# Mutations in a minibinder against muconolactone Delta-isomerase

The target is muconolactone Delta-isomerase from *Ornithinimicrobium*.

Target sequence: MLYMVRMQVNLPPDLDPDLRERLVAAEKEYSQGLQREGKIAGIWRVSGQFANYCLFDVADHEELHACVSGLPMFGWISTQVEALSRHPNAIG

Starting binder: PSNLSPEEKEARLERLRGDARRLFRYLGIDPPEDAVNAVANLADVADDLSPRALASHLLPIFVKFPGVPEADRPALRERIAEGLQ

Predicted structure:
């Protein structure tokens, strides 16, 4: 099942810069792991914002929630979720 | 970067999940496994913080999962810090 998730990241402005770097690195490693497992089919920067669109390909909304809640920055992420269906005009 | 093997990293994460379950028990919360994983994953990154500093960073996670009584939320950070000691 496909889910498009917009993730807005709002880190505390007083977050220790070293911890911020470690969180960024851990987030990258986690999300790249999900891409290698085929659970993230695409990820894009919302241009000019600390935000992304992430296309999940998972079994259901319970697996989606497990994937998103496992993100190291989860406590500071706001999400908007849209479940997607096949479009008849898609090529392939 | 880590000097831990993949097996050592997984063992460390499992230990941190155990710590997270004890914290939830201290708080009187029966957490879903996703909440346990969320706490463990942040604690893994923030492994050099005092209990008080870590509690401040865990607070946003706790307010996203059900089981935190509304009456307890004003003091929640302090209770988390107590449970980490």
């Amino acid at each position: 099942m496909l889910y498009m998730v917009r993730m807005q990241v709002n880190l505390p402005p007083d977050l220790d810069p070293d911890l911020r770097e470690r969180l960024v690195a851990a987030e990258k490693e986690y999300s790249q792991g999900l891409q290698r497992e085929g659970k993230i089919a695409g990820i894009w920067r919302v241009s000019g914002q600390f935000a992304n669109y992430c296309l999940f390909d998972v079994a259901d909304h319970e697996e989606l929630h497990a994937c998103v809640s496992g993100l190291p920055m989860f406590g500071w992420i706001s999400t908007q979720v849209e479940a997607l269906s096949r479009h008849p005009n898609a090529i392939g | 970067p880590s000097n831990l093997s993949p097996e050592e990293k997984e063992a460390r994460l499992e230990r941190l999940r155990g710590d997270a379950r004890r914290l939830f028990r201290y708080l009187g919360i029966d957490p879903p496994e996703d909440a346990v994983n969320a706490v463990a994953n942040l604690a893994d990154v923030a492994d050099d913080l005092s209990p008080r500093a870590l509690a401040s960073h865990l607070l946003p996670i706790f307010v996203k999962f059900p089981g935190v009584p509304e009456a307890d939320r004003p003091a929640l950070r302090e209770r988390i810090a107590e449970g980490l000691q």

Every structure and binding outcome here is a prediction drawn from a modelled interface, not a measurement.

## Round 1: Val45 to Phe, Leu58 to Ile, Lys64 to Glu

Set against the starting binder, the first template, this variant shows far inferior predicted binding. In the template, binder Val45 rests against target Arg22 and Leu23, and binder Lys64 hydrogen-bonds to the backbone of target Phe74 and Ile77. The variant has no reliable pose, but Phe may be too bulky, and Glu cannot donate those bonds.

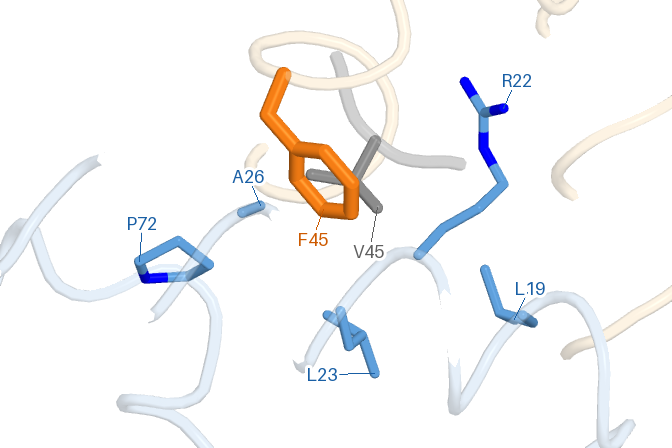
Val45 to Phe near target Arg22 and Leu23, with the old side chain gray, the new one orange and target residues blue. Throughout, dashed lines are the polar contacts of just the one model drawn; the text goes by what most predictions agree on, which may be fewer bonds.

## Round 2: Asp34 to Leu, Ala38 to Ser, Leu49 to Tyr

Relative to the template, these mutations weaken the predicted association. Leu34 meets target His65 and Ala66, as Asp does. Ser38 gains a hydrogen bond to the backbone of target Ser69, while Tyr49 bonds to target Asp16 and leans on target Leu19. These added contacts do not explain the loss.

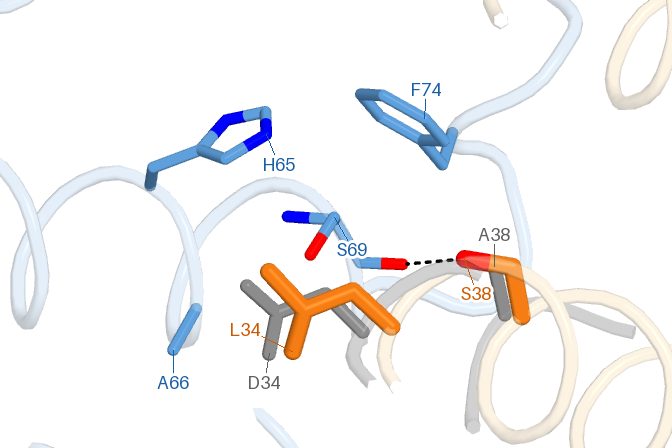
Asp34 to Leu and Ala38 to Ser, near target His65, Ala66 and Ser69.

## Round 3: Asp34 to Ser, Ala38 to Phe, Val45 to Gln

Predicted affinity after these mutations is sharply reduced, and the binder's placement becomes uncertain. Ala38 lies close to target Ser69 and Phe74, where a ring may not fit. Gln45 also brings a polar group to a hydrophobic contact.

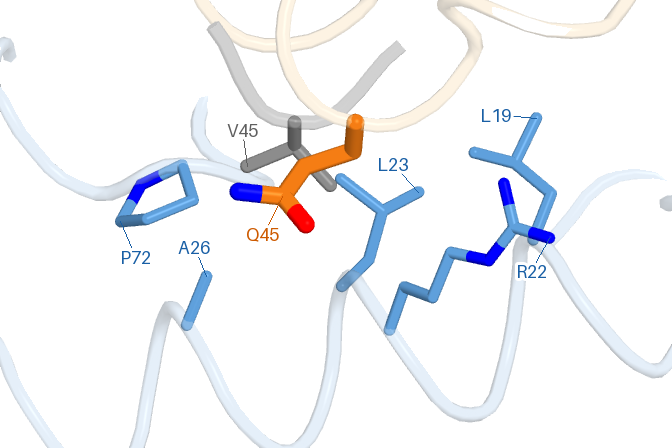
Val45 to Gln, near target Arg22 and Leu23.

## Round 4: Asn41 to Leu, Leu42 to Asn, His57 to Leu

Compared with the template, this variant's modelled binding is far inferior, with no dependable pose. Leu cannot reproduce the side-chain hydrogen bonding of Asn41, which engages the backbone of target Gly70. Leu42 and His57 both contact target Trp76, so packing around that ring may also suffer.

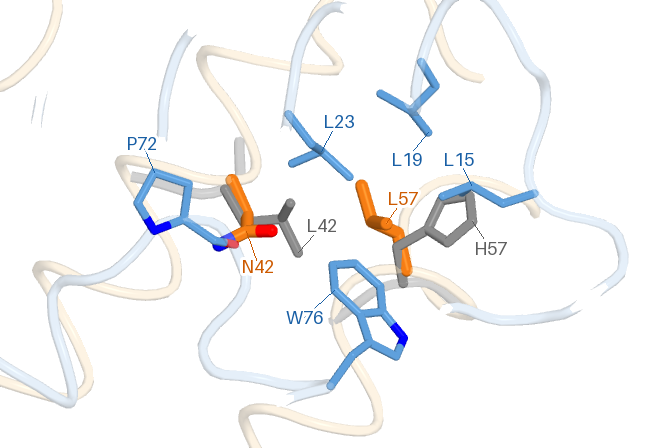
His57 to Leu and Leu42 to Asn, near target Leu19 and Trp76.

## Round 5: Asp47 to Glu, Asp48 to Gln, Lys64 to Leu

These mutations greatly weaken the computed association and leave the pose unresolved. In the template, loop residues Asp47 and Asp48 both form salt bridges with target Arg22. Lengthening one and neutralizing the other may disturb that pairing, while Leu64 lacks the amine that bonds to the target backbone.

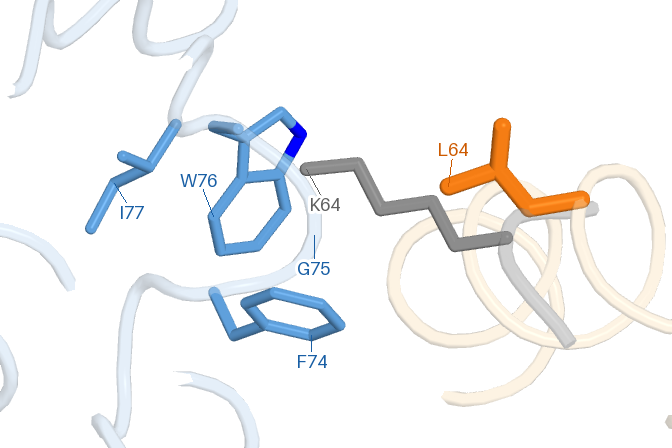
Lys64 to Leu, near target Phe74 and Ile77.

## Round 6: Ala38 to His, Val45 to Asp, Lys64 to Leu

Expected affinity is much reduced, and no trustworthy complex emerges. Besides again removing the Lys64 amine, the variant enlarges position 38 and puts a charge where Val45 meets target Leu23. Any of these could contribute.

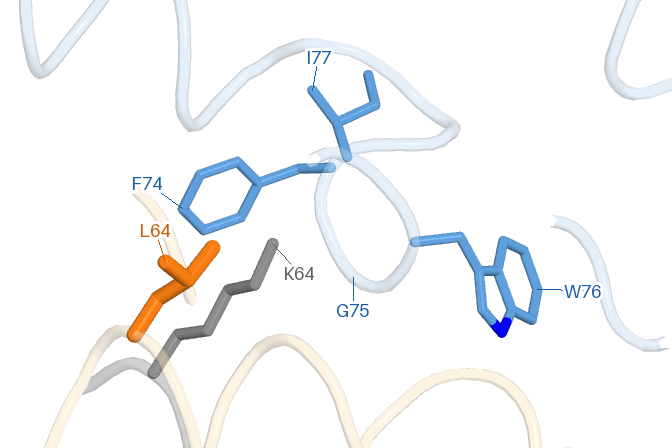
Lys64 to Leu, laid onto the template's pose near target Phe74 and Ile77.

## Round 7: Asn41 to Glu, Leu49 to Phe, Ile61 to Leu

Against the template, predicted binding proves far inferior, with no settled pose. Leu49 and Ile61 only graze target Leu19 and Gly75, respectively. Asn41 is a plausible source of the loss, since charged Glu cannot donate a hydrogen bond to target Gly70, but its effect is not isolated.

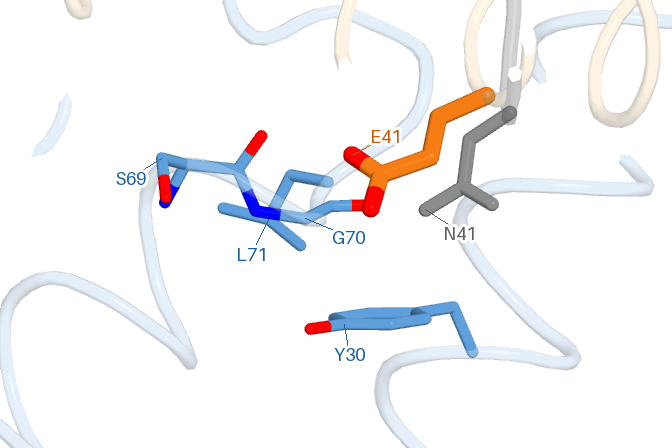
Asn41 to Glu, laid onto the template's pose near target Tyr30 and Gly70.

## Round 8: Arg12 to Glu, Asp44 to Phe, Asp47 to Ala

Relative to the template, this set greatly weakens the modelled association, and new contacts cannot be assigned. Neither Arg12 nor Asp44 touches the target consistently. Ala47 cannot keep the salt bridge to target Arg22, a likely cost, though the charge reversal at 12 could also disturb the binder itself.

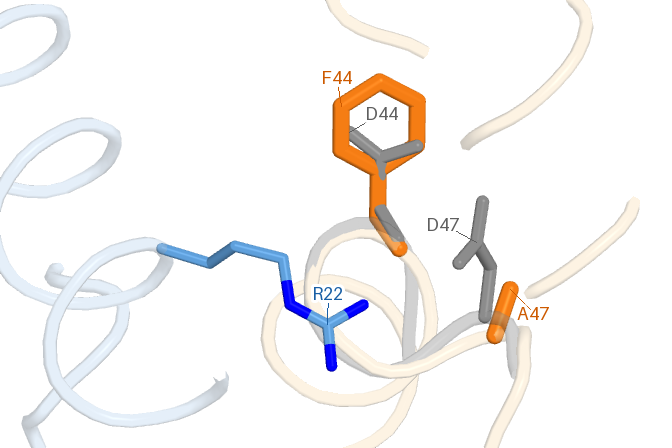
Asp47 to Ala and Asp44 to Phe, with target Arg22.

## Round 9: Asp34 to Thr, His57 to Gly, Pro60 to Gln

Computed affinity falls steeply, and the binding mode is unclear. On the template's third helix, His57 lies against target Leu19 and Trp76, and Pro60 against target Gly75. Removing one ring and making the other position flexible and polar may loosen this patch.

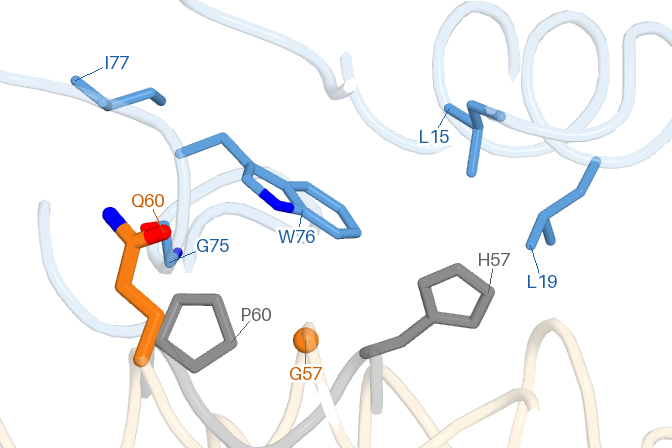
Pro60 to Gln and His57 to Gly, laid onto the template's pose near target Gly75 and Trp76.

## Round 10: Lys9 to Leu, Asp34 to Met, Val45 to Ile

This variant's predicted binding is far inferior to the template's, and it cannot be placed reliably. Lys9 has no regular target partner, and Ile45 adds just one carbon beside target Arg22 and Leu23. Space at 34 or 45 may be tight, but the contacts give no clear explanation.

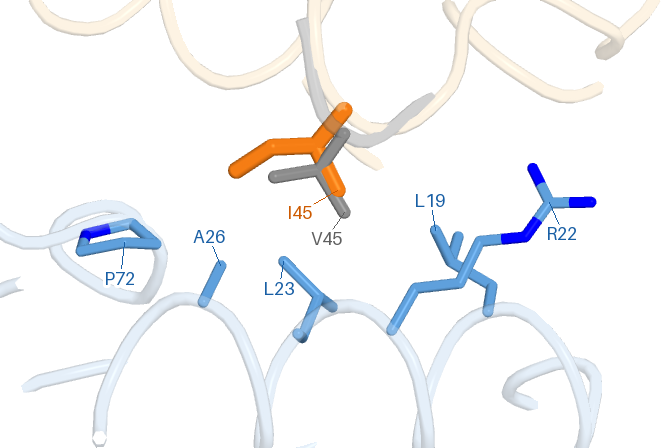
Val45 to Ile, near target Arg22, Leu23 and Ala26.

## Round 11: Asp34 to Ser, Leu42 to Phe, Asp44 to Phe

These mutations strengthen the predicted association, and the variant replaces the starting binder as template. Phe42 keeps the contact with target Trp76 and also reaches target Leu23. Ser34 only brushes target His65, Ala66 and Ser69, and Phe44 makes no lasting contact. A larger ring bridging two hydrophobic residues is a plausible cause, though the three mutations are not separated.

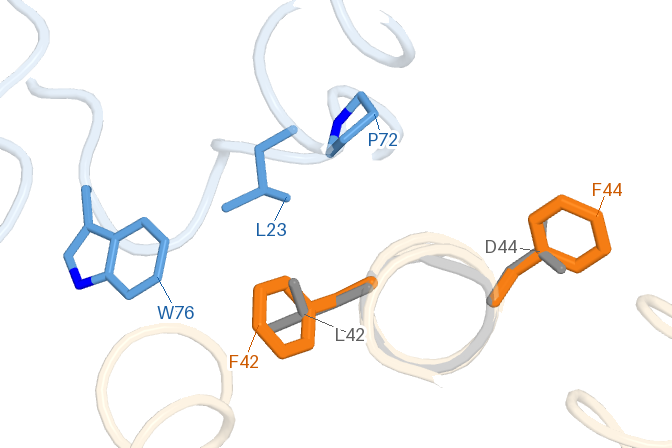
Leu42 to Phe and Asp44 to Phe, with target Leu23 and Trp76.

## Round 12: Phe42 to Trp, Lys64 to Arg, Phe65 to Val

Modelled affinity is greatly reduced from the new template, with no credible pose. Trp42 may overfill the space between target Leu23 and Trp76, and Val65 gives up the ring that meets target Phe74. Arg64 retains the positive charge but has a different hydrogen-bonding geometry.

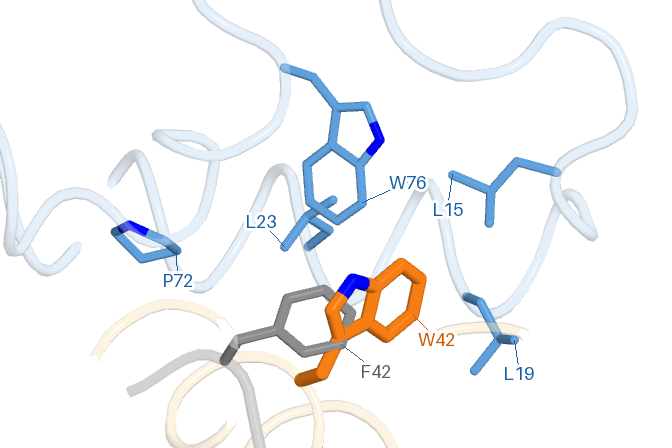
Phe42 to Trp, near target Leu23 and Trp76.

## Round 13: Phe42 to Arg, Lys64 to Arg, Phe65 to Arg

Set against the template, this variant has far inferior computed binding and no well-defined placement. Charged side chains replace two rings that contact target Leu23, Trp76 and Phe74. Burying charge against such nonpolar residues is probably costly.

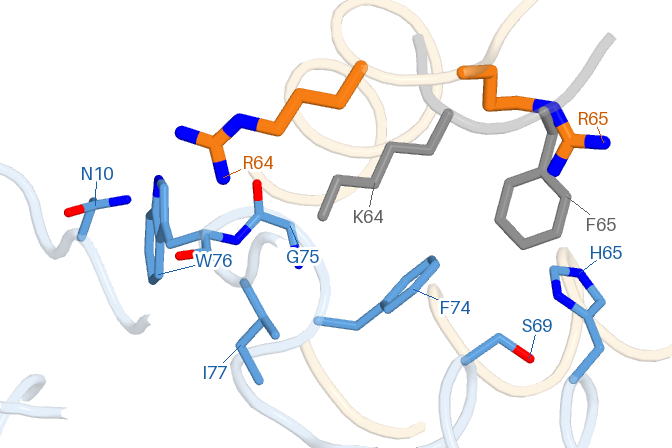
Lys64 to Arg and Phe65 to Arg, laid onto the template's pose near target Phe74 and Ile77.

## Round 14: Ser34 to Leu, Ala46 to Asp, Lys64 to Tyr

Relative to the template, these mutations severely weaken the expected association, leaving the pose in doubt. Tyr64 is unlikely to reproduce the bonds of Lys to the target backbone. Ala46 lightly touches target Leu19 and Arg22, so Asp there could pair with the arginine but may suit the leucine poorly.

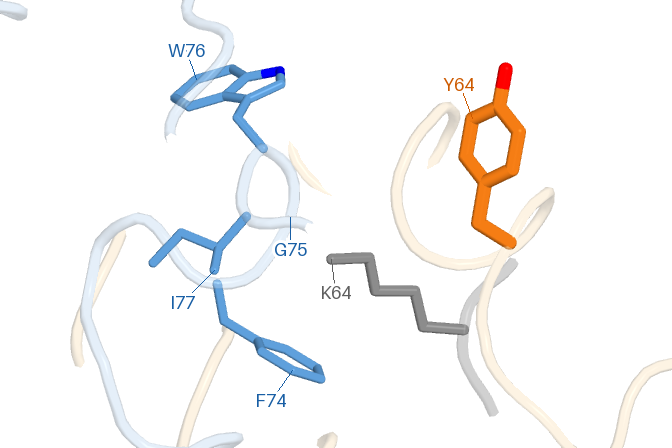
Lys64 to Tyr, laid onto the template's pose near target Phe74 and Ile77.

## Round 15: Asp47 to Glu, Lys64 to Leu, Phe65 to Arg

Predicted affinity is much lower, and the interface cannot be modelled with confidence. Glu47 preserves the charge facing target Arg22, though with a longer reach. Losing both the Lys64 amine and the Phe65 ring probably undermines the contacts around target Phe74.

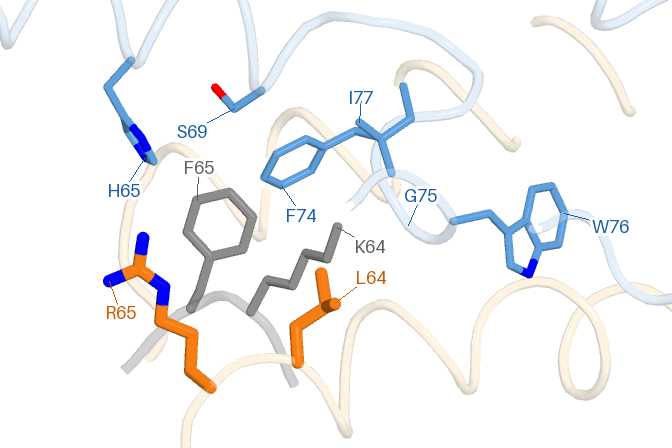
Lys64 to Leu and Phe65 to Arg, near target Phe74 and Gly75.

## Round 16: Ala38 to Ser, Leu58 to Ile, Pro66 to Tyr

Compared with the template, predicted binding is superior, and all three mutations are carried forward. The small hydroxyl of Ser38 hydrogen-bonds to the backbone of target Ser69, while positions 58 and 66 still lack stable target contacts. Elsewhere, Val45 gains contact with target Ala26 and Ala46 settles against target Leu19, although Lys64 loses its bond to target Phe74. The Ser38 bond also appears in the unfavorable round 2, so the gain may depend on the combination, perhaps through a small shift in packing.

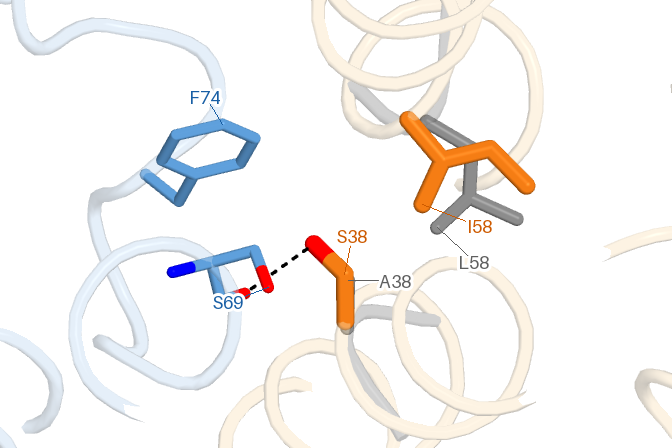
Ala38 to Ser and Leu58 to Ile, with target Ser69 and Phe74.

## Round 17: Ser56 to Lys, His57 to Gly, Ala81 to Val

These mutations leave the predicted association about the same, and the template is retained. Where His57 rests on target Trp76, Gly57 and Lys56 only skim it. Val81 has no consistent target contact, and Ala46 loses its packing against target Leu19. His57 thus seems dispensable in this setting, suggesting that the loss in round 9 involves the other mutations or the older template.

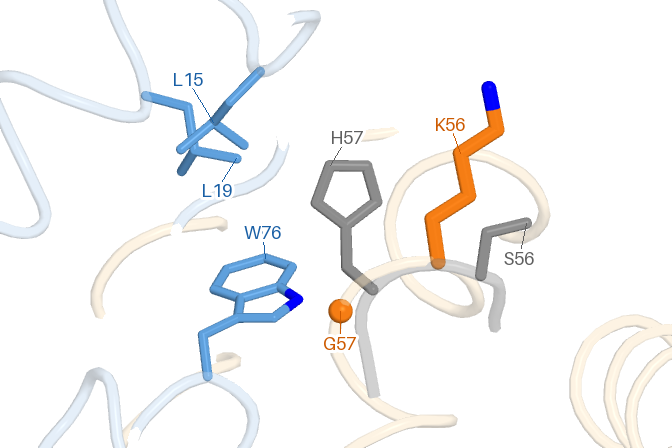
His57 to Gly and Ser56 to Lys, near target Leu19 and Trp76.

## The final design and what the target favors

The best design is the round 16 variant, which combines Asp34 to Ser, Ala38 to Ser, Leu42 to Phe, Asp44 to Phe, Leu58 to Ile and Pro66 to Tyr. It is predicted to bind far better than the starting binder, through a confidently modelled interface.

Final binder: PSNLSPEEKEARLERLRGDARRLFRYLGIDPPESAVNSVANFAFVADDLSPRALASHILPIFVKFYGVPEADRPALRERIAEGLQ

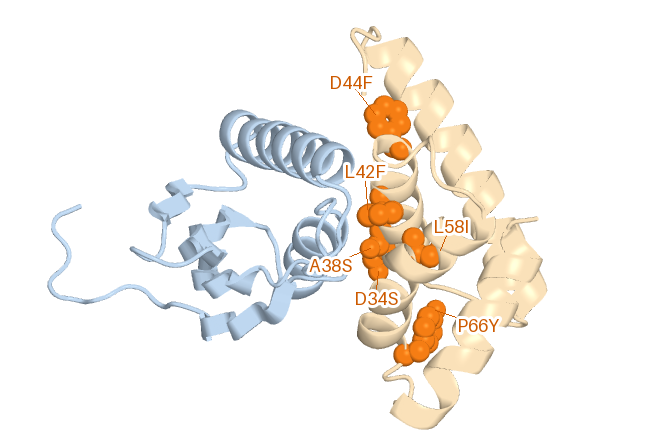
The final complex, with the target pale blue, the binder pale orange and the mutated side chains as orange spheres.

The predictions favor nonpolar side chains of fitting size over the target's hydrophobic patch: Phe42 across target Leu23 and Trp76, compact Val45 against target Leu23 and Ala26, Pro60 on target Gly75 and Trp76, and Phe65 on target Phe74. Around these, they favor hydrogen-bond donors at Ser38, Asn41 and Lys64, which reach the target backbone at Ser69, Gly70 and Ile77, and the acidic pair Asp47 and Asp48 facing target Arg22.

They disfavor polar or oversized residues at 42, rings at 38, and loss of the ring at 65. Every variant that alters Asn41, Val45, Asp47 or Lys64 has far weaker predicted binding, even when the substitution is conservative. Because the mutations always come in threes, these preferences for single positions remain inferences.